Reading mutations in an antibody against the ribonuclease P protein

The target is the ribonuclease P protein component from Magnetococcales: MQRDASFPRSSRILDGAEFKLVTSSGRKLGGRFFLLFARQVPLERSRLGITVSRKVGNAVVRNRIKRHLREFFRRQRPLLQRGYDWVVIARPQAGGAVAAGLQQDLVKLFAGFVHRD

The starting binder is an antibody Fv: VH: EVQLVESGPALVKPTQTLTLTCSFSGFSLSTDSNEISWIRQPPGKALEWLALIDISDYINYITYSSSLKTRLTISKDTSKSQVVLTMTNMDPVDTATYYCARRYNGPYEFFQGFDLWGRGTLVTVSS VL: QPVLTQPPSASGTPGQRVTISCSGSSSIIRRSDISWYQQVPGTAPKLLIYGNNKRPSGVPDRFSGSKSATSASLAISGLQSEDEADYYCAASNGRRGNGEVFGGGTKLTVL

Folding the sequences together gives this model.
Amino acid sequence: MQRDASFPRSSRILDGAEFKLVTSSGRKLGGRFFLLFARQVPLERSRLGITVSRKVGNAVVRNRIKRHLREFFRRQRPLLQRGYDWVVIARPQAGGAVAAGLQQDLVKLFAGFVHRD
Amino acid sequence: EVQLVESGPALVKPTQTLTLTCSFSGFSLSTDSNEISWIRQPPGKALEWLALIDISDYINYITYSSSLKTRLTISKDTSKSQVVLTMTNMDPVDTATYYCARRYNGPYEFFQGFDLWGRGTLVTVSS
Amino acid sequence: QPVLTQPPSASGTPGQRVTISCSGSSSIIRRSDISWYQQVPGTAPKLLIYGNNKRPSGVPDRFSGSKSATSASLAISGLQSEDEADYYCAASNGRRGNGEVFGGGTKLTVL
């Protein structure tokens, strides 16, 4: 039910060339359900690109995972270091995961980018 | 069980194109994050990284050495468990032992290093 | 012009502690994870250290790594004759065609 209307387009990576820049030059972390690429940028901004391959599931499943990622990033953005472009790629096994498992994986993946108070 | 084996010609003439194959086995392509790199070593000289490809079946992530990228193409065929490197316009200075090596990205860690190497294949470029 | 600089040689006697340095600019060393490889002549390299100071399973704890702002070090304590090999540092930060950058290597002789 909940939508991602509070996740503005300025916080999303929408351009294919920008996606490739993050995945080719960013640092890669592997999780249980997701891969995270993190590219430091000179501007004080944070953007998120999302890829959910068709191997993850049908459109309903893929949209559920995308929505979960956008909600996670919206809630975590104030806690994260600024000046990064992130790309998150859902692995095929994410399609069968419960929300708590997805959440735990994302918390662990982003742990190194959290501000200390 | 987990193996990498390089194959390709031992001798190549200058200007020819080199094609090398890395055969891999014992990897989980759907649940693990594995990357295969090609790395070369001229006789008596240092290691030089050439290219990297993620061998999973759900992404196509490739990176090339910036100094050699116009000469290099890396690809994969996951149904054959192979990674292929092509290098154009070979020159005697490209004479080296060519290795394929795996980088396993373990959970929640940056870079695990190249934890598995093939034995290497010597390629001589001579007329 | 090498991005990572290592001494070309090092030596020690059995039982000693030796260190091998790997230096570079602060921007490279600070932003990279450093790994170390051992290469016995005629064989493929073997990973000794990753993530600056972590050992893979099966590597003895007498091998250790550390990193500062402009350099990284591999330390070998309790030196043994089989440690005679070439040692390479490598840096990876995933930026622009630098999937991995290797140092020039250090030949360690066990006297």
């Amino acid at each position: 039910m909940q939508r991602d209307a509070s996740f503005p387009r300025s916080s999303r990576i929408l351009d294919g060339a920008e996606f490739k820049l993050v995945t080719s030059s960013g640092r890669k972390l592997g999780g249980r359900f997701f891969l995270l690429f993190a590219r430091q940028v000179p501007l004080e901004r944070s953007r998120l690109g999302i890829t959910v391959s068709r191997k993850v599931g049908n459109a309903v499943v893929r949209n559920r995972i995308k929505r979960h990622l956008r909600e996670f990033f919206r809630r975590q953005r104030p806690l994260l270091q600024r000046g990064y472009d992130w790309v998150v790629i859902a692995r095929p096994q994410a399609g069968g995961a419960v929300a708590a498992g997805l959440q735990q994986d994302l918390v662990k993946l982003f742990a190194g980018f959290v501000h200390r108070d | 069980e987990v193996q990498l084996v390089e194959s390709g010609p031992a001798l190549v003439k200058p200007t020819q194109t080199l094609t090398l194959t890395c055969s891999f086995s014992g990897f989980s392509l759907s649940t693990d994050s594995n990357e295969i790199s090609w790395i070369r070593q001229p006789p008596g000289k240092a290691l030089e990284w050439l290219a990297l490809i993620d061998i999973s079946d759900y992404i196509n992530y490739i990176t090339y050495s910036s100094s050699l990228k116009t000469r290099l193409t890396i690809s994969k065929d996951t149904s054959k468990s192979q990674v292929v490197l092509t290098m154009t316009n070979m020159d005697p200075v490209d004479t080296a032992t060519y290795y394929c090596a795996r980088r396993y990205n373990g959970p929640y860690e940056f870079f695990q290093g190249f934890d598995l190497w093939g034995r290497g294949t010597l390629v001589t470029v001579s007329s | 012009q090498p991005v990572l600089t290592q001494p070309p040689s090092a030596s020690g006697t059995p039982g000693q502690r030796v260190t091998i340095s790997c230096s570079g600019s602060s921007s490279i060393i600070r932003r990279s994870d450093i790994s170390w490889y051992q290469q016995v002549p005629g064989t493929a390299p073997k990973l000794l250290i990753y993530g600056n100071n972590k050992r893979p399973s099966g590597v003895p704890d007498r091998f250790s790594g550390s990193k500062s702002a402009t350099s990284a070090s591999l330390a070998i304590s309790g030196l043994q004759s089989e440690d005679e090999a070439d040692y390479y540092c490598a840096a990876s930060n995933g930026r622009r065609g630098n999937g991995e950058v290797f140092g020039g290597g250090t030949k360690l002789t066990v006297l």

Residues are numbered sequentially along each chain, not by an antibody scheme. All structures and binding outcomes here come from computational prediction, not experiment.

The site centers on a target strand running from R27 to G30, with L35, F37 and I89 on neighboring strands. Around it lie a loop carrying R91 and helical segments carrying T23, S25, K55, D105, K108, L109 and F113. The surface mixes positive charges with hydrophobic patches. Each mutant is made from, and compared with, the best design so far, called the template.

What happens with heavy-chain Y58D, in CDR-H2?

Prediction: The mutant is predicted to bind worse. The tyrosine lies against target L35, K55, R91 and P92 and hydrogen bonds to R91. Aspartate keeps only K55, with which it forms a salt bridge, and heavy-chain T31 also loses its bond to R91. A new charge pair apparently cannot replace the ring's broad coverage.

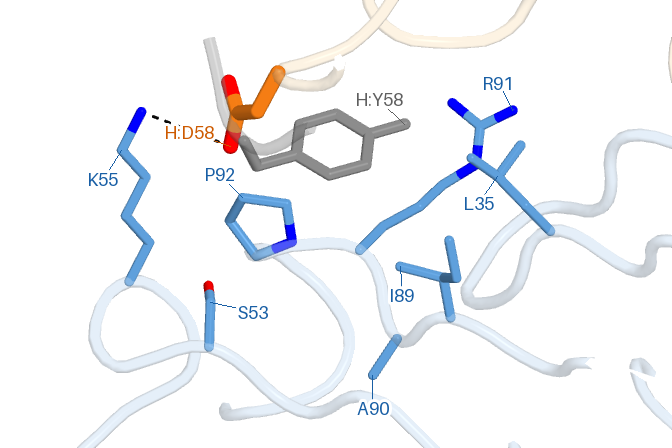
Heavy-chain Y58D near target L35, K55, R91 and P92, with the old side chain gray, the new one orange and target residues blue. Throughout, dashed lines are the polar contacts of just the one model drawn; only those that persist from model to model count as bonds in the text.

How does heavy-chain S30A, in CDR-H1, fare?

Prediction: This mutation is predicted to be tolerated, and the template stays. Serine only grazes target R91, P92 and Q93, and alanine grazes Q93. The hydroxyl seems to have little to do here.

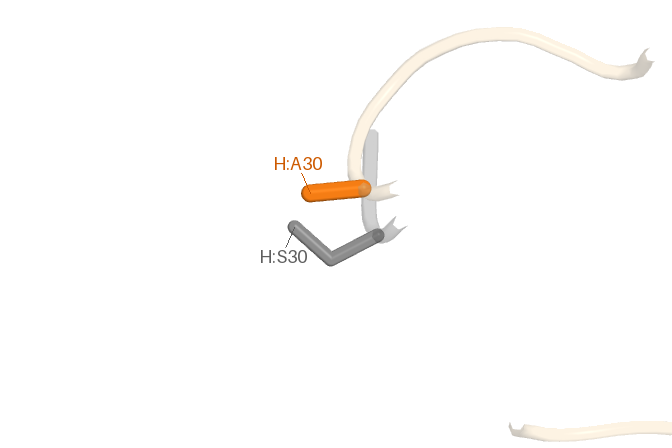
Heavy-chain S30A, with no target residue near enough to draw.

What does heavy-chain E35Q do in the same loop?

Prediction: It is expected to reduce affinity. Glutamate rests against target K28 and forms a salt bridge with it, whereas glutamine has a similar shape but no charge. The mutant cannot be placed on the target with confidence, so its contacts are unknown, but the lost charge is the likely cause.

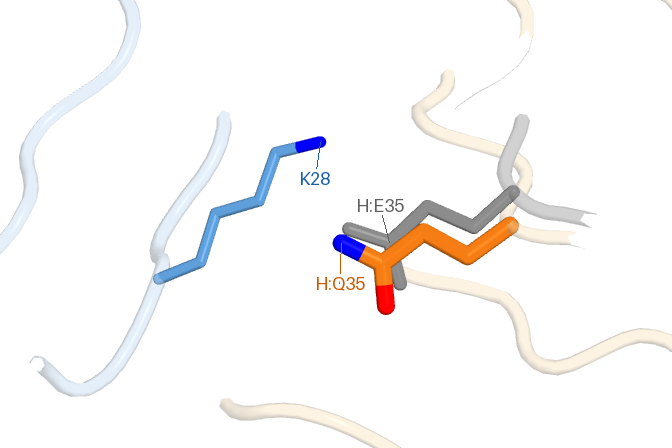
Heavy-chain E35Q beside target K28.

What about heavy-chain S33D, also in CDR-H1?

Prediction: The change is predicted to be advantageous. Serine hydrogen bonds to target K28, while aspartate forms a salt bridge with target R91. Heavy-chain F111 also settles against target R27. An acid plausibly suits this basic neighborhood, and S33D joins the template.

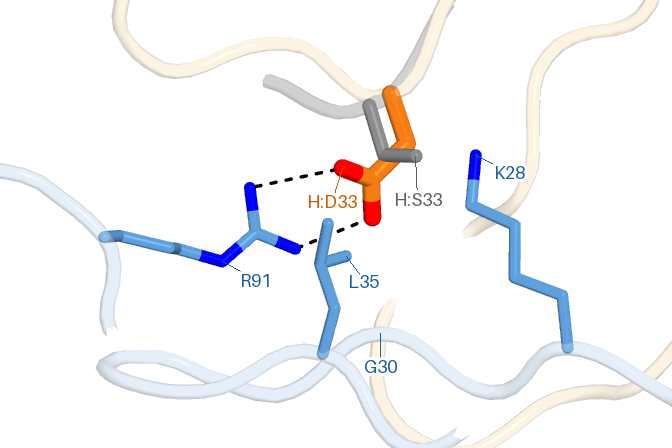
Heavy-chain S33D among target K28, G30, L35 and R91.

What follows from light-chain R31Y, in CDR-L1?

Prediction: Affinity is expected to stay about the same. Arginine brushes target R27 and Q40, and tyrosine brushes only R27, so the position looks peripheral. A new backbone hydrogen bond between light-chain G97 and target S25 brings no evident benefit, and the mutation is not kept.

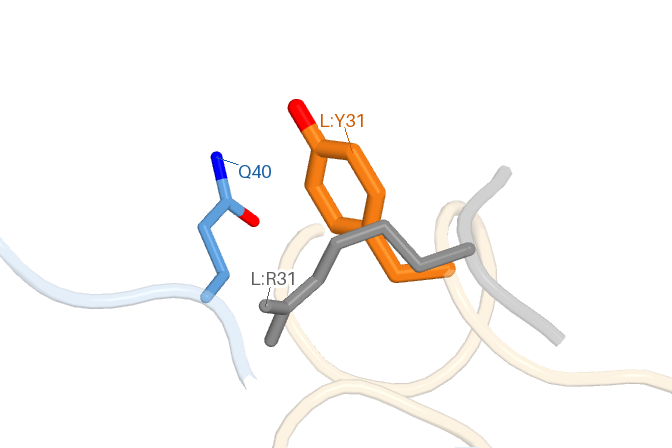
Light-chain R31Y near target Q40.

How do heavy-chain N105Q and E109S act together in CDR-H3?

Prediction: The pair is predicted to bind far more tightly. Asparagine hardly reaches target K28, but the longer glutamine lies against it and hydrogen bonds to its backbone. Heavy-chain position 109 only skims target K28 and L29 before and after, and heavy-chain F111 loses its contact with target R27. The extra reach is an attractive explanation, though neither mutation is tested alone. Both enter the template.

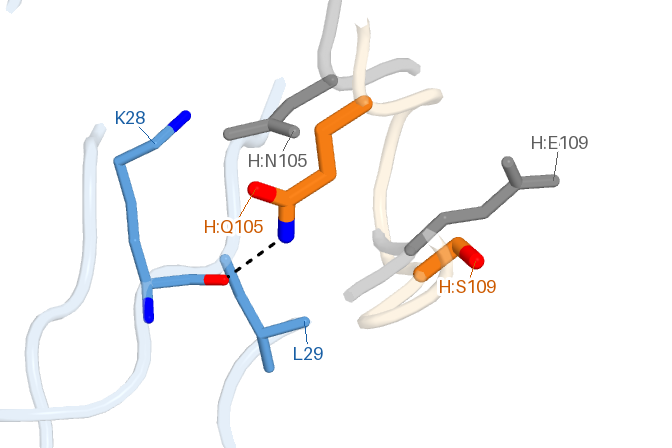
Heavy-chain N105Q and E109S beside target K28 and L29.

What if heavy-chain D33S is combined with light-chain N98Q, in CDR-L3?

Prediction: The predicted effect is neutral, so the template stands. Returning to serine removes the salt bridge to target R91, and glutamine drops the asparagine's hydrogen bonds to the backbone of target T23 and G26. Meanwhile, heavy-chain D54 and D57 pair with target K28 and K55, respectively. These gains may compensate, which suggests that the R91 bridge is dispensable in this setting.

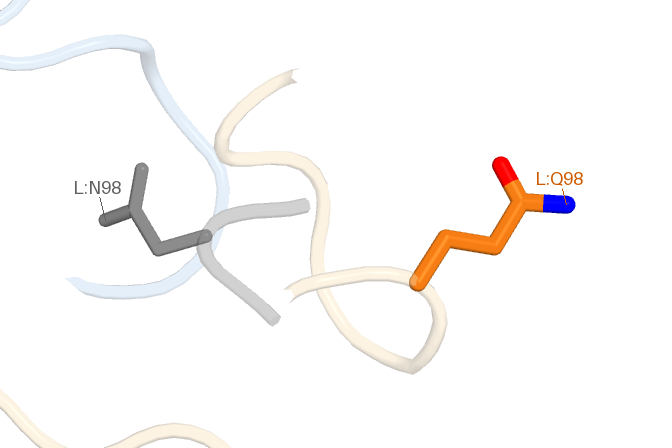
Light-chain N98Q, with the old binder laid onto the new pose and no target residue near enough to draw.

What comes of heavy-chain Y108M with S109G, in CDR-H3?

Prediction: This combination is predicted to be severely damaging. The tyrosine makes a backbone hydrogen bond with target G30, bonds to target R32 and D105, and lies against target G31, K108 and L109. Methionine holds no lasting contact, the binder shifts, and heavy-chain Q105 lets go of target K28. Losing the ring probably removes an anchor, although glycine may also loosen the loop.

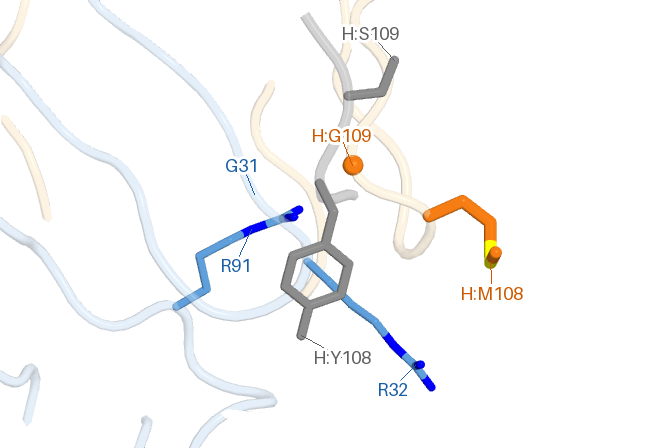
Heavy-chain Y108M and S109G near target G31, R32 and R91, with the old binder laid onto the new pose.

How does the binder respond to heavy-chain Y58I in CDR-H2 with P107Q in CDR-H3?

Prediction: Together they are predicted to be tolerated, and neither is adopted. Isoleucine still touches target R91 and P92, but gives up L35, I89 and the hydrogen bond to R91. Glutamine merely skirts target G30 to R32. Hydrophobic bulk may do part of the tyrosine's job, with new contacts, such as heavy-chain D54 to target K28, making up the rest.

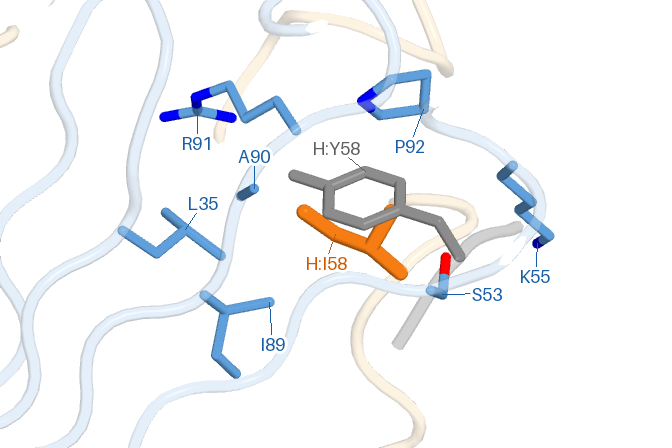
Heavy-chain Y58I near target L35, I89, R91 and P92.

And what of heavy-chain Y58P?

Prediction: Here the predicted effect is negative. Proline touches target I89 and R91 but loses L35, P92 and the hydrogen bond. The binder shifts, and the salt bridge from heavy-chain E35 to target K28 breaks. Proline is compact and restricts the backbone, and either property could disturb the loop's fit.

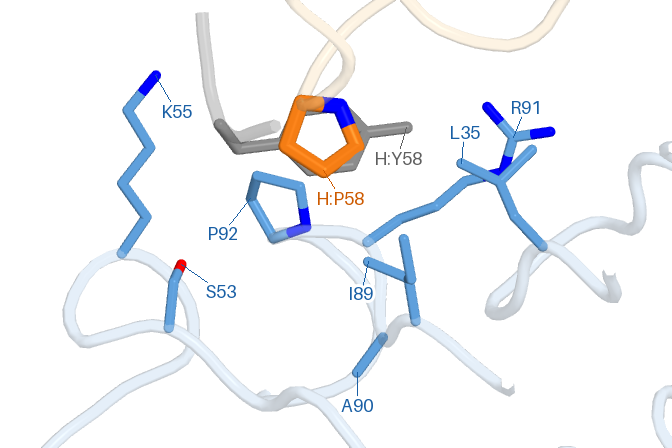
Heavy-chain Y58P near target L35, I89, R91 and P92.

What happens when heavy-chain F110S, in CDR-H3, accompanies light-chain N93Y, in CDR-L3?

Prediction: The mutant is expected to bind much more weakly. Phenylalanine nestles against target R27, K28, L29 and F113, while serine offers only a hydrogen bond to R27. The new tyrosine loses the asparagine's contact with R27, and light-chain D33 loses its salt bridge to that same target residue. Uncovering the hydrophobic patch is probably costly, but both mutations may contribute.

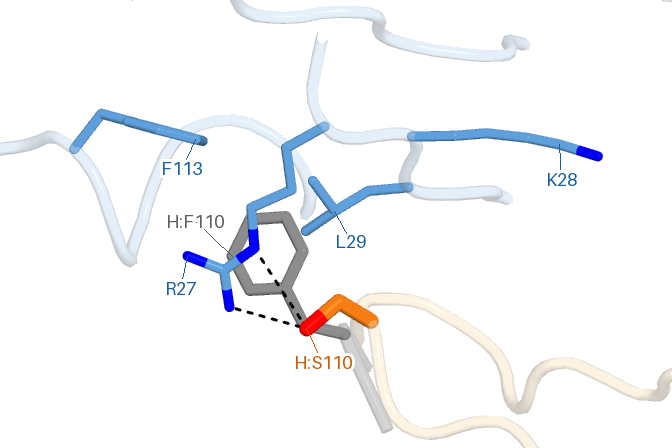
Heavy-chain F110S facing target R27, K28, L29 and F113.

Where does heavy-chain E35R lead?

Prediction: It is predicted to be damaging. Arginine still lies against target K28, but a salt bridge becomes a close meeting of positive charges. Heavy-chain D33 now pairs with that lysine, apparently without making up the loss. With E35Q, this argues that the position needs its negative charge.

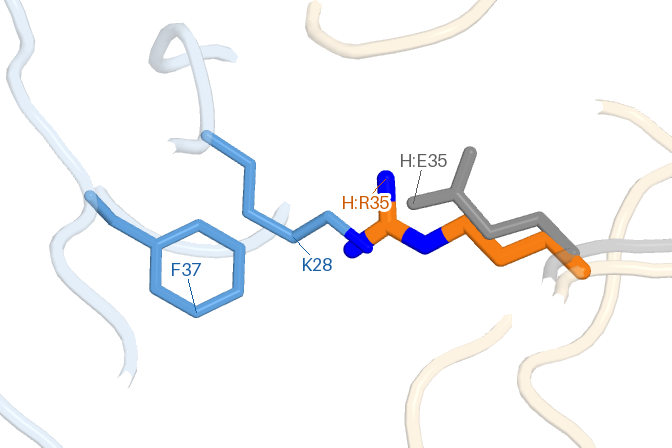
Heavy-chain E35R near target K28 and F37.

What do light-chain R96G and N98Y do in CDR-L3?

Prediction: The mutant is predicted to bind about as well as the template, which is retained. Arginine has no lasting contact to lose, and glycine just brushes target S24 and S25. Tyrosine gives up the asparagine's bonds to the backbone of target T23 and G26, hinting again that they matter little.

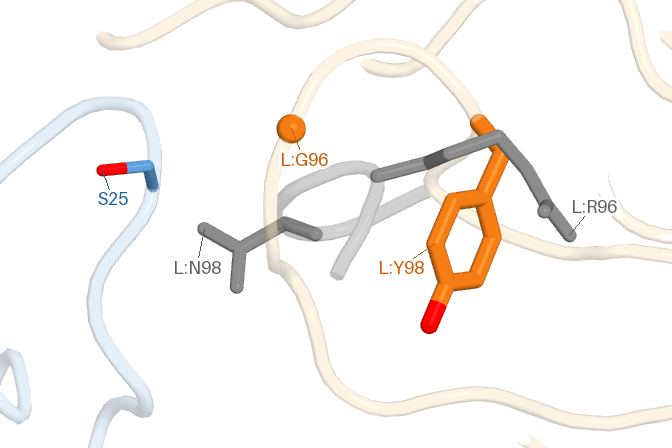
Light-chain R96G and N98Y near target S25, with the old binder laid onto the new pose.

How about heavy-chain S109T with F110Y?

Prediction: These mutations are expected to reduce affinity. Threonine, like serine, only skims target K28 and L29. Tyrosine stays against target R27 and L29 and adds a hydrogen bond to R27, but loses target K28 and F113. Its hydroxyl may draw the ring off the hydrophobic patch, though an effect of threonine cannot be excluded.

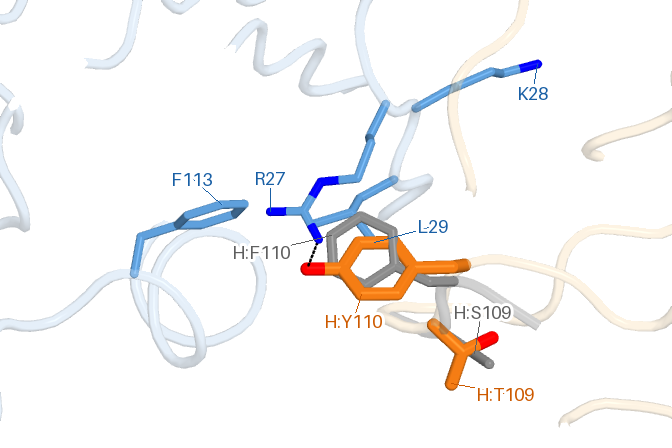
Heavy-chain F110Y and S109T near target R27, K28, L29 and F113.

What is the result of heavy-chain F110W with light-chain N98Y?

Prediction: This mutant is predicted to bind worse. Tryptophan touches the same target residues as phenylalanine, so those contacts do not explain the result. The light-chain tyrosine only grazes target S24, and heavy-chain Q105 no longer rests against target K28. Since N98Y was tolerated in another pairing, suspicion falls on the larger ring, without proof.

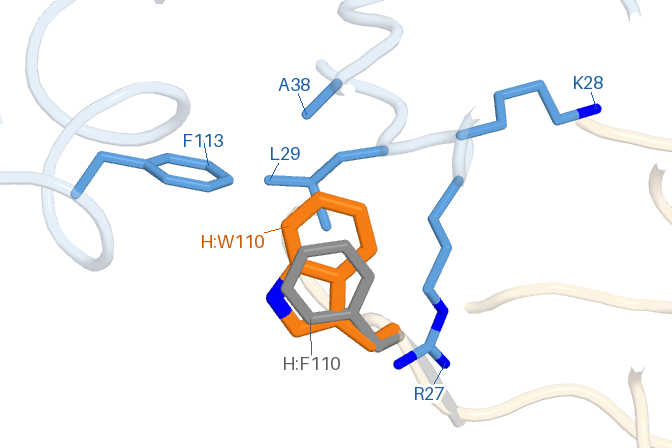
Heavy-chain F110W near target R27, K28, L29, A38 and F113.

What should we expect from heavy-chain D57W, in CDR-H2, with heavy-chain F110H?

Prediction: The predicted effect is strongly negative. Tryptophan keeps the aspartate's contact with target K55 and adds P92, but removes an acid near that lysine. Histidine hydrogen bonds to target R27 while leaving K28, L29 and F113, and light-chain D33 loses its bridge to target R27. A polar ring seems ill suited to this patch, though the two mutations cannot be separated.

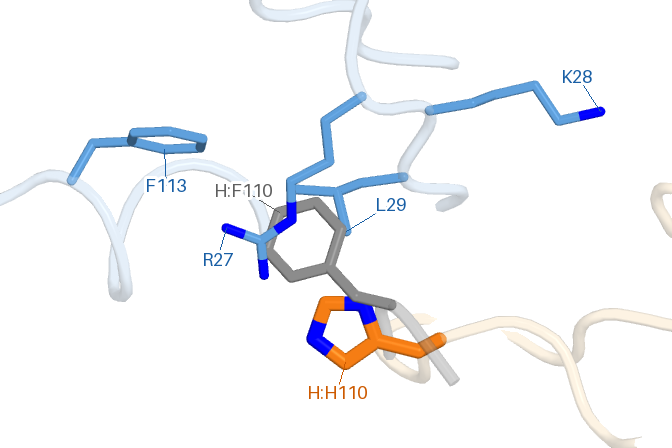
Heavy-chain F110H facing target R27, K28, L29 and F113.

How does heavy-chain G113Y, in CDR-H3, fare with light-chain N98Q?

Prediction: The pair is expected to enhance affinity and becomes the template. Heavy-chain position 113 makes no lasting target contact before or after, and the glutamine trades bonds to target T23 and G26 for a slight touch on S24. The gains lie elsewhere: light-chain G94 forms a backbone hydrogen bond with target K28, and light-chain R95 settles against target G26 and R27, although light-chain D33 loses its salt bridge. The effect appears indirect, perhaps through a repositioned CDR-L3, and neither mutation can be credited alone.

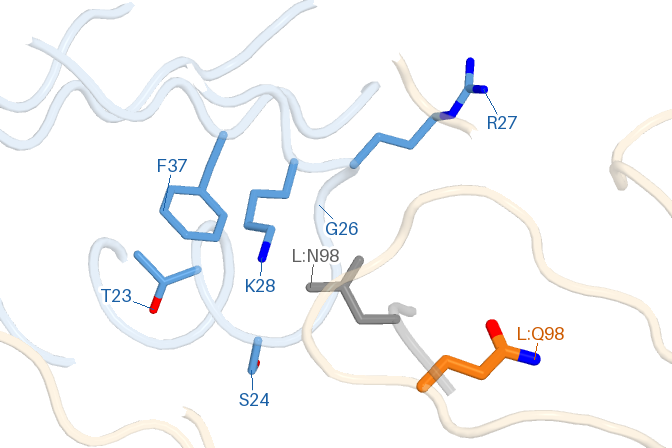
Light-chain N98Q near target T23, S24, G26, R27, K28 and F37.

This mutant is the best design overall, carrying heavy-chain S33D, N105Q, E109S and G113Y and light-chain N98Q. It is predicted to bind far better than the starting antibody, with a confidently modelled interface.

Its sequence is: VH: EVQLVESGPALVKPTQTLTLTCSFSGFSLSTDDNEISWIRQPPGKALEWLALIDISDYINYITYSSSLKTRLTISKDTSKSQVVLTMTNMDPVDTATYYCARRYQGPYSFFQYFDLWGRGTLVTVSS VL: QPVLTQPPSASGTPGQRVTISCSGSSSIIRRSDISWYQQVPGTAPKLLIYGNNKRPSGVPDRFSGSKSATSASLAISGLQSEDEADYYCAASNGRRGQGEVFGGGTKLTVL

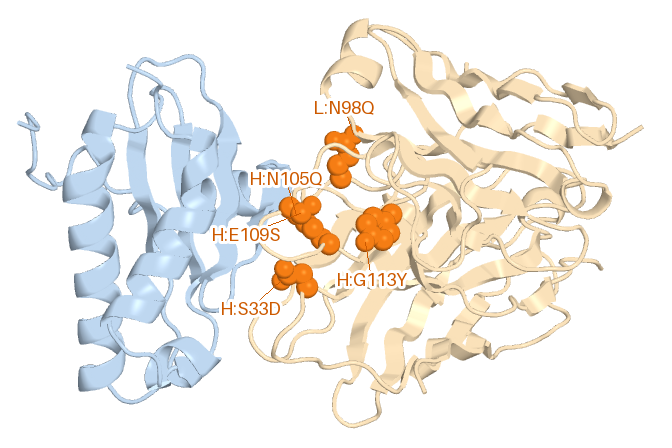
The final complex, with the target pale blue, the binder pale orange and side chains that differ from the start as orange spheres.

What, then, does this target want? The predictions favor acids facing its basic residues, above all heavy-chain E35 at target K28 and, less decisively, heavy-chain D33 at target R91. They favor heavy-chain Y108 spanning target G30, D105, K108 and L109, and heavy-chain F110 covering target L29 and F113. Heavy-chain position 58 appears to need hydrophobic bulk near target R91 and P92, with tyrosine adding a hydrogen bond. Bonds to the target's exposed backbone also accompany the predicted gains: heavy-chain Q105, introduced with S109, reaches target K28, and CDR-L3 lies along target S24 to K28 in the design carrying heavy-chain Y113 and light-chain Q98.

The predictions disfavor neutralizing or reversing the charge of heavy-chain E35, and placing aspartate or proline at heavy-chain position 58. They also argue against replacing heavy-chain Y108 or F110, even with another ring in the case of F110, although those replacements always came with a second mutation. Heavy-chain position 30 and light-chain position 31 look permissive. On this surface, a new polar contact seems a poor trade for a well-seated aromatic ring.